The target is TsaB, the type 1 dimerization subunit of the tRNA (adenosine(37)-N6)-threonylcarbamoyltransferase complex, from unclassified Candidatus Saccharibacteria.

Target sequence: MIVLLDTSTPVCRLFFNEDDWQYANEWEAHRELAKGLLAYLQSQLTAQGKTLKDITGLVAYRGPGSFTGLRIGISVLNSLAYAAQVPIVGETGDDWRAKGIARLARGENDEIVLPEYGGEANITTPRK

Starting nanobody, numbered sequentially along the chain: EVQLVESGGGLVQAGGSLRLSCVASGITGDLAYVAWYRQPPGNERDWVATIIGGSTYYADSVKGRFTVSRDNAKNTLYLQMNSLEPEDTATYYCWDRPTDIWGQGTLVTVSS

Co-folded model of the target and the binder:
């Protein structure tokens, strides 16, 4: 199954591409995100009758949103992708889940996803 | 041990149809993330179609002509190819993403 994760707000939103993936699994994570995210993922997989071994790919929402939340969620997914040797892609926009799954379908793998720096990393720095 | 075996390739005239099968053995669970690729003679392997869970995805070059499907009871992946063109000539491979196992391929030749 494909796991899709959005940690851009204090409410962690977790999705699966199998059956009823239209509905978010929401967790009011707030300050517990870093400590609890992996355990939360495992509990939600168990509710689907699955384990971490059933993950075949990962999609991370890159932002915009909470810089700290995004870094935590993306870092956990990057670590999971490496440990399980599964592909990971990062996406943005309201259609980030559909775009991410389409990229996985084409065999794409970002290997490491980075947050989109909307307000802190000045990507538009006018330098040469 | 996971093995994938493609079958159903052959010679077909342009405009014709062909159905490929890929039988998986040694898997644990369903074929949850499986794909067809093809390698035209003298060219790189190209993506054709993928099943992820209950969803199907196609390369633009085959969309509307090819249909990927799966029978989990038989651990079999199918590729229905319609309106075949000479440019579809290739060795077709199935791929199981979780195991990173490829089949040995089945040759499809489309003549005009």
């Amino acid at each position: 199954m494909i796991v899709l994760l959005d940690t851009s707000t204090p409410v962690c939103r977790l999705f699966f591409n199998e059956d009823d993936w239209q509905y978010a699994n929401e967790w009011e994570a707030h300050r517990e995100l870093a400590k609890g995210l992996l355990a939360y993922l495992q509990s939600q997989l168990t509710a689907q009758g699955k384990t971490l071994k059933d993950i075949t790919g990962l999609v991370a929402y890159r932002g915009p949103g909470s810089f700290t939340g995004l870094r935590i969620g993306i870092s956990v997914l990057n670590s999971l992708a490496y440990a399980a040797q599964v592909p990971i892609v990062g996406e943005t926009g309201d259609d980030w889940r559909a775009k991410g799954i389409a990229r996985l379908a084409r065999g794409e793998n970002d290997e490491i996803v980075l947050p989109e720096y909307g307000g802190e990393a000045n990507i538009t720095t006018p330098r040469k | 041990e996971v093995q994938l075996v493609e079958s159903g390739g052959g010679l077909v005239q342009a405009g014709g149809s062909l159905r490929l099968s890929c039988v998986a053995s040694g898997i644990t669970g369903d074929l949850a993330y499986v794909a067809w690729y093809r390698q035209p003679p003298g060219n790189e392997r190209d993506w054709v179609a993928t099943i992820i869970g209950g969803s199907t995805y196609y390369a633009d070059s085959v969309k509307g002509r090819f249909t990927v499907s799966r029978d989990n009871a038989k651990n079999t992946l199918y590729l229905q190819m319609n309106s075949l063109e000479p440019e579809d000539t290739a060795t077709y491979y199935c791929w199981d993403r979780p195991t990173d196992i490829w089949g040995q391929g089945t040759l499809v030749t489309v003549s005009s």

All structures, and all verdicts on whether a swap helps, hurts or preserves binding, are computed rather than measured.

The first design, Y33W+I52G, is a poorer predicted binder than the starting nanobody. Before the swaps, binder Tyr33 in CDR1 rests against target Thr56 and hydrogen-bonds to the backbone of Leu104, while binder Ile52 in CDR2 meets target Ile2, Leu104 and Ala105. The variant cannot be placed reliably on the target. Glycine would strip away nonpolar contact, but its effect cannot be separated from that of the larger ring. The start remains the current lead.

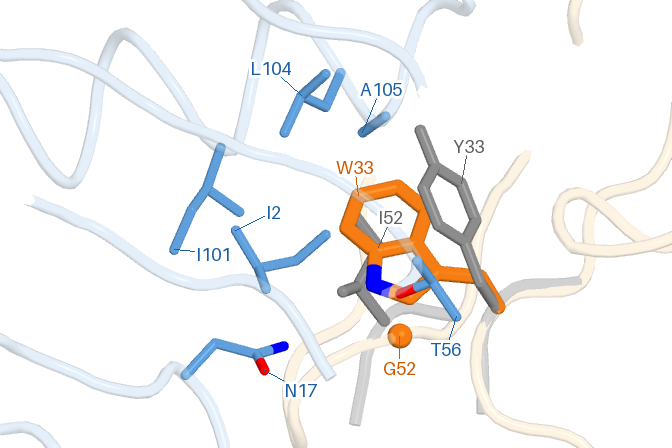
Y33W+I52G laid onto the starting pose, with old side chains gray, new ones orange and target residues blue, including Ile2, Thr56 and Leu104. Throughout, dashed lines are the polar contacts of just the one model drawn; the text goes by what most predictions agree on, which may be fewer bonds.

Y33I+Y57I is predicted to be deleterious. In the current lead, CDR2 residue Tyr57 lies against Ile101 and Ala105 on a target helix. Isoleucine keeps both binder positions hydrophobic, but offers neither a flat ring nor a side chain that can hydrogen-bond to target Leu104. Either loss could matter, and no dependable pose emerges to tell them apart.

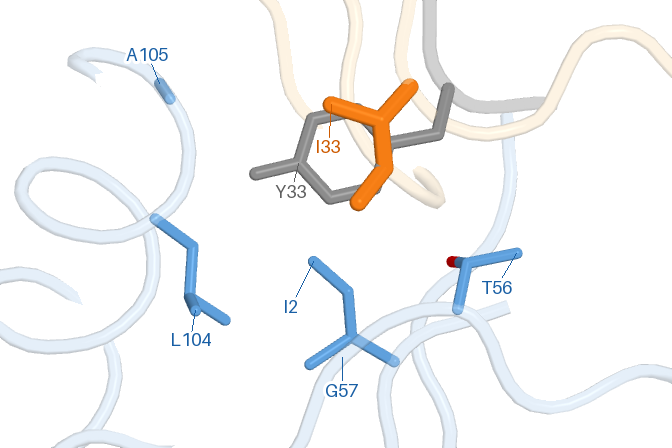
The Y33I swap, with target Ile2, Thr56, Leu104 and Ala105.

With Y33F+R97E, the nanobody is expected to be a weaker binder. Phenylalanine keeps the ring at binder position 33 but lacks the hydroxyl for bonding to the target backbone. In CDR3, Arg97 leans on target Pro87, and glutamate both shortens that side chain and reverses its charge. The new contacts are uncertain, so either swap may be responsible.

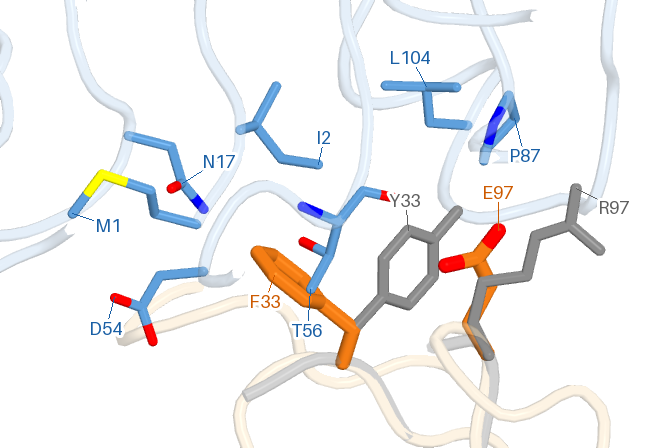
Y33F+R97E overlaid on the starting pose, with target Thr56, Pro87 and Leu104.

The pair Y57W+R97K is predicted to diminish binding. It puts a bulkier ring where binder Tyr57 meets target Ile101 and Ala105, and replaces the arginine beside target Pro87 while keeping a positive charge. Both swaps are chemically conservative, yet the design has no well-defined placement and is set aside.

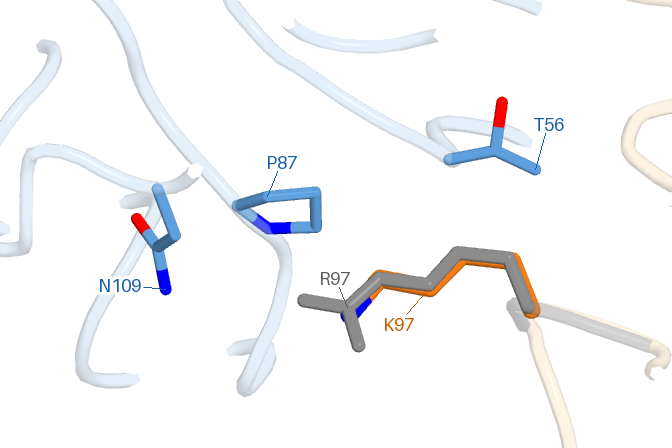
R97K from Y57W+R97K, laid onto the starting pose with target Thr56, Pro87 and Asn109.

R97K alone is predicted to be damaging. The contact between binder Arg97 and target Pro87 gives way to an uncertain pose, so positive charge appears insufficient here. Arginine's longer reach and flat guanidinium group may suit the proline ring better than lysine does. This swap could also account for the preceding result, leaving Y57W unresolved.

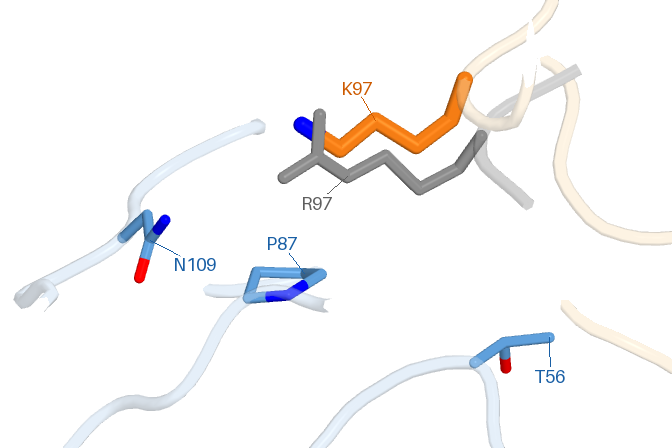
R97K, with target Thr56, Pro87 and Asn109.

Combining two CDR2 swaps, I52K+Y57F gives a poorer predicted binder. Lysine brings a charge to the spot where binder Ile52 touches nonpolar target Ile2, Leu104 and Ala105, and burying it there would probably be costly. Phenylalanine removes a hydroxyl beside the target helix. Without a trustworthy model of the complex, neither change can be singled out.

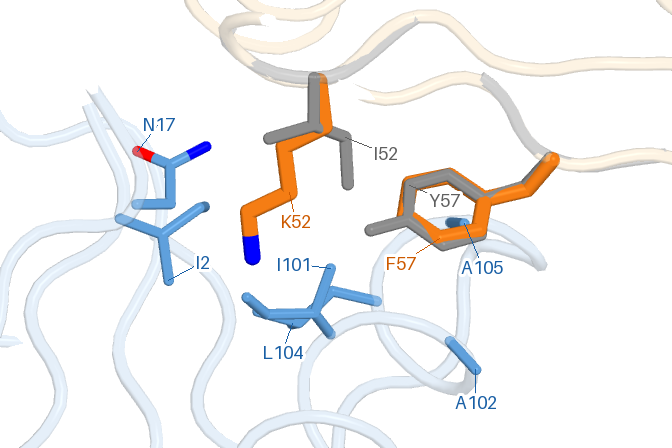
I52K+Y57F superimposed on the starting pose, with target Ile2, Ile101, Leu104 and Ala105.

The G53K design is expected to be a weaker binder than the current lead. Gly53 in CDR2 only grazes target Glu18. A lysine could in principle pair with that acid, but no reliable pose supports such a pairing. The loop may lack room for a long side chain, or may depend on glycine's backbone freedom.

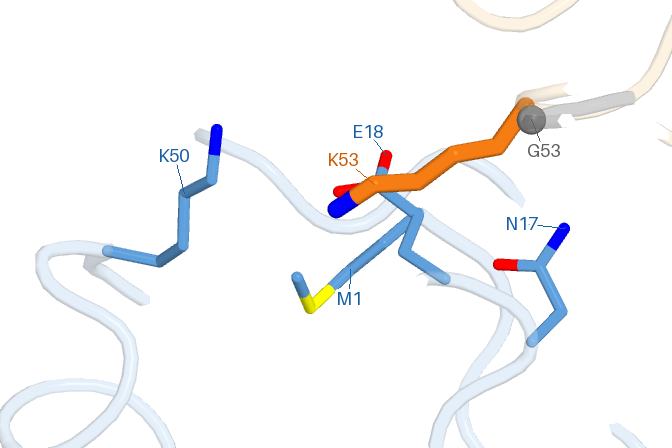
G53K laid onto the starting pose, with target Met1, Asn17, Glu18 and Lys50.

Y33H+R97K is predicted to be deleterious, so the starting nanobody is still the current lead. Histidine is shorter than tyrosine and may not span the distance from binder position 33 to the backbone of target Leu104. However, the new contacts are unresolved, and the lysine beside target Pro87 is already unfavorable alone, so this says little about histidine.

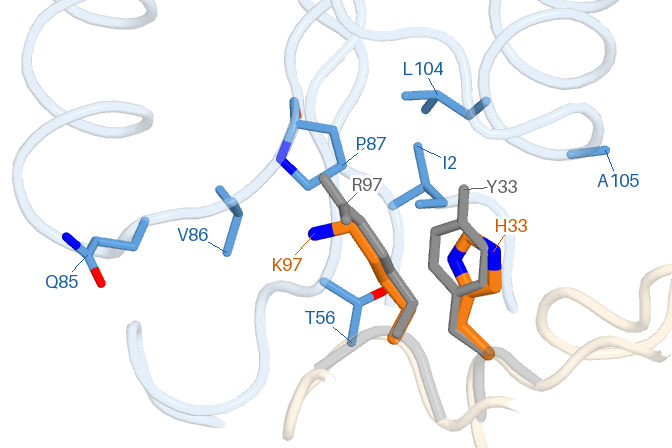
Y33H+R97K overlaid on the starting pose, with target Thr56, Pro87 and Leu104.

Y33W+Y57H is predicted to boost binding greatly. Binder Trp33 gives up tyrosine's hydrogen bond but keeps contact with target Thr56 and spreads across Ile2, Pro87 and Leu104, a largely nonpolar patch suited to a broad indole ring. Binder His57 retains target Ile101 and Ala105 and adds Ala102. The gain belongs to the pair, which becomes the current lead. Since Y33W also appears in the unfavorable Y33W+I52G, any benefit from tryptophan seems to depend on keeping Ile52, adding His57, or both.

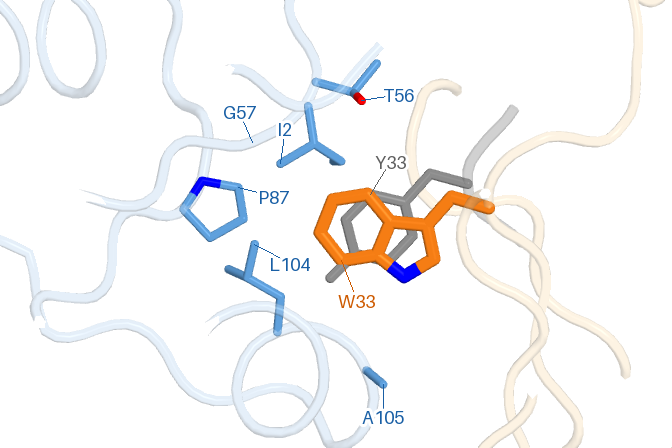
The Y33W swap, with target Ile2, Thr56, Pro87 and Leu104.

On this background, D30N is predicted to be beneficial. Asp30 in CDR1 sits close to target Asp19, bringing like charges together. Asparagine has a similar shape without the charge and hydrogen-bonds to Asp19, which plausibly turns a repulsion into an attraction. Binder Gly54 also gains a backbone-to-backbone hydrogen bond with the same target residue. The swap joins the current lead.

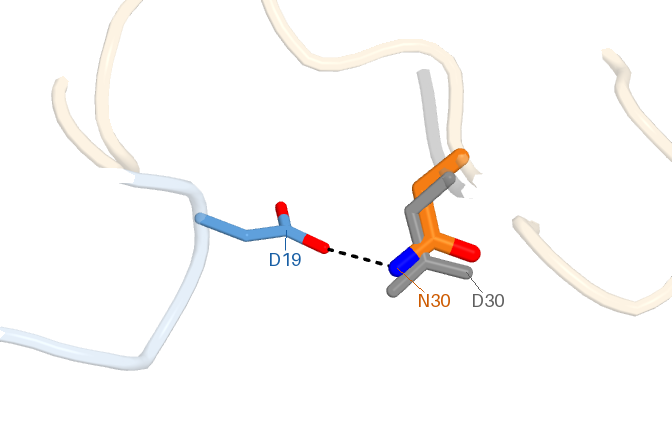
D30N, with target Asp19.

G54A+P98F makes a far poorer predicted binder. In the current lead, CDR2 residue Gly54 bonds to the backbone of target Asp19, and CDR3 residue Pro98 sits against target Thr56. Alanine might disturb the former contact, while phenylalanine removes proline's backbone constraint and adds bulk at the latter. No credible pose is available to distinguish these possibilities.

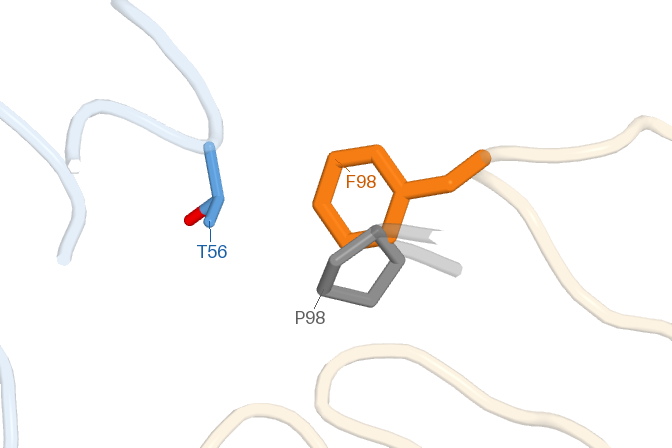
The P98F swap, with target Thr56.

The single swap G53R is predicted to be severely damaging. Binder Gly53 skims target Asn17, Glu18 and Asp19, whereas the arginine variant finds no settled position. Both lysine and arginine have now fared badly here despite the neighboring acids, suggesting that space or loop shape outweighs charge complementarity.

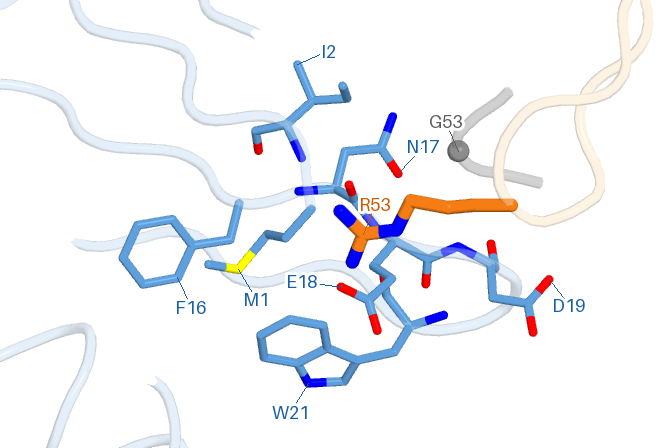
G53R laid onto the current lead's pose, with target Asn17, Glu18, Asp19 and Trp21.

In CDR3, R97L+P98L is predicted to diminish binding sharply. Binder Arg97 and Pro98 lie against target Pro87 and Thr56, respectively, and the leucines establish no dependable contacts in their place. Hydrophobicity alone seems inadequate: arginine's reach, proline's rigidity or both may be needed.

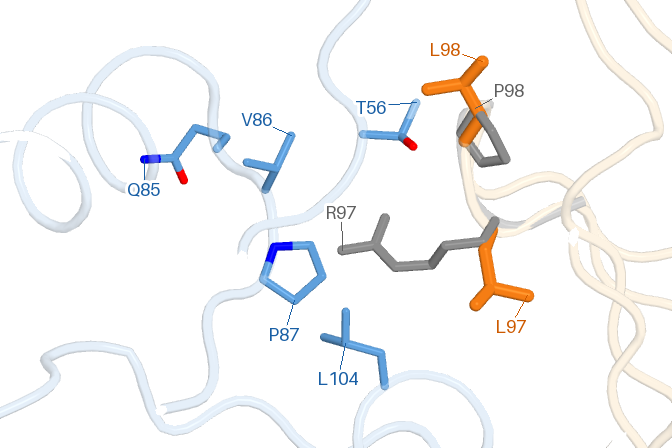
R97L+P98L superimposed on the current lead's pose, with target Thr56, Val86 and Pro87.

The N30D+I52R design is expected to be a much weaker binder. It undoes the swap that lets binder Asn30 hydrogen-bond to target Asp19, and puts a long, charged side chain where binder Ile52 now meets target Ile2 and Ala105. The pose is uncertain, but renewed repulsion and a poorly accommodated charge could both contribute. Neither swap is kept.

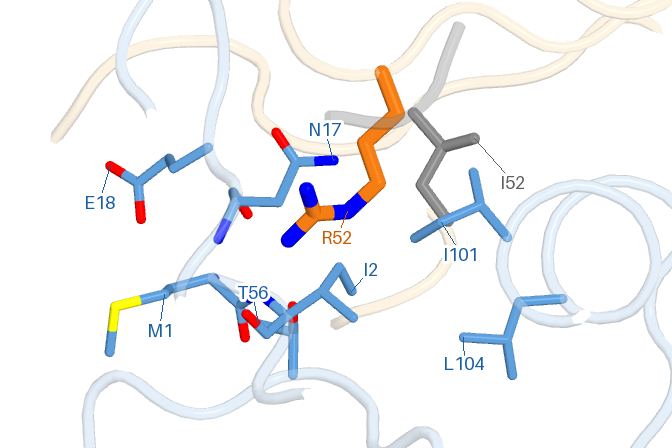
The I52R swap laid onto the current lead's pose, with target Ile2, Ile101 and Leu104.

A32H+G54P is predicted to be advantageous. In CDR1, Ala32 only brushes target Glu18, whereas His32 lies against target Thr56 and hydrogen-bonds to it. Binder Pro54, which has no backbone NH, trades glycine's bond to target Asp19 for contact with Asn17. Elsewhere, binder Ile52 shifts from target Ala105 to Ile101, and target Asp19 loses its hydrogen bond to binder Asn30 and a salt bridge to binder Arg70. The new contacts, perhaps helped by a stiffer CDR2, appear to outweigh those losses, though neither swap is tested alone. Both enter the current lead.

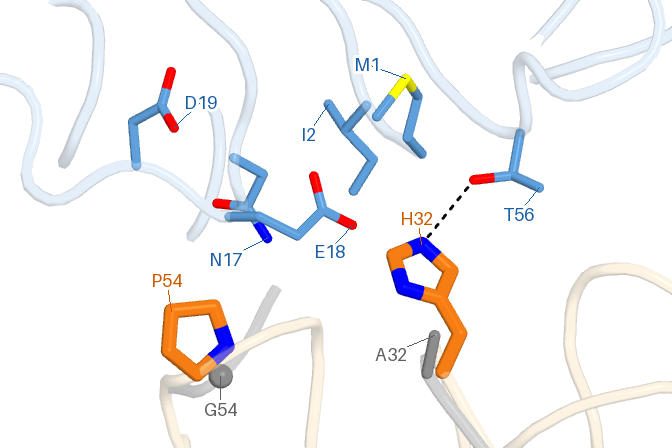
A32H+G54P, with target Asn17, Glu18, Asp19 and Thr56.

T50S+G53P is predicted to be strongly deleterious. Thr50 in CDR2 touches target Ala105 and hydrogen-bonds to its backbone; serine keeps the hydroxyl but loses a methyl group that may aid the fit. Proline would constrain binder position 53, which lies just within reach of target Asn17 and directly beside binder Pro54. The variant has no reliable placement, so the cause stays open.

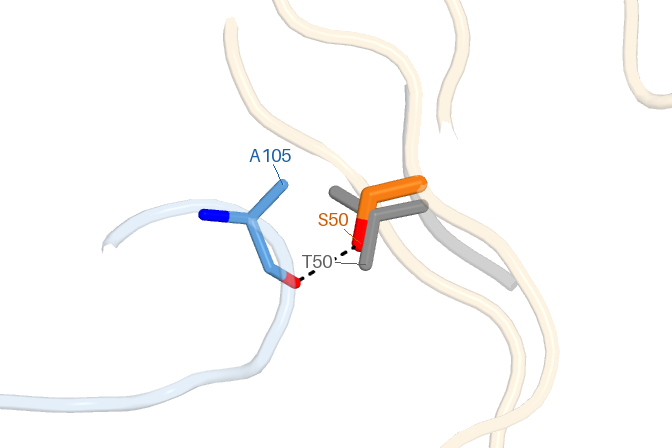
The T50S swap, with target Ala105.

The best design overall carries D30N+A32H+Y33W+G54P+Y57H and is a far better predicted binder than the start, with a confidently modelled interface.

Its sequence is: EVQLVESGGGLVQAGGSLRLSCVASGITGNLHWVAWYRQPPGNERDWVATIIGPSTHYADSVKGRFTVSRDNAKNTLYLQMNSLEPEDTATYYCWDRPTDIWGQGTLVTVSS

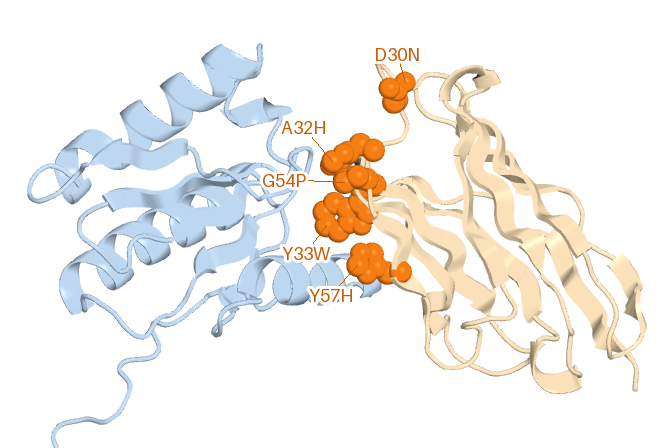
The whole final complex, with the target pale blue, the binder pale orange and side chains that differ from the start as orange spheres.

The predictions favor a binder that covers the target's Ile2, Thr56, Pro87 and Leu104 patch while holding the helix from Ile101 to Arg106. On the binder, that means a broad aromatic Trp33 on the patch together with a compact His57 ring on the helix, and a nonpolar Ile52 against target Ile2 and Ile101. Binder Thr50 and framework Trp47 both hydrogen-bond to the backbone of target Ala105, although Trp47 is never varied.

Around this core, the favored binder has the hydrogen-bonding ring of His32 at target Thr56 and a rigid Pro54 at target Asn17, supported only as a pair. It keeps the long Arg97 against target Pro87 and the compact Pro98 against target Thr56. Neutral asparagine is preferred to aspartate at binder position 30, although its bond to target Asp19 is absent from the final model.

The clearest things to avoid, each isolated by a single swap, are an acid at binder position 30, a long basic side chain at 53 and lysine at 97. The predictions also disfavor designs with glycine or a positive charge at 52, or with Pro98 replaced, but that evidence comes only from combined swaps.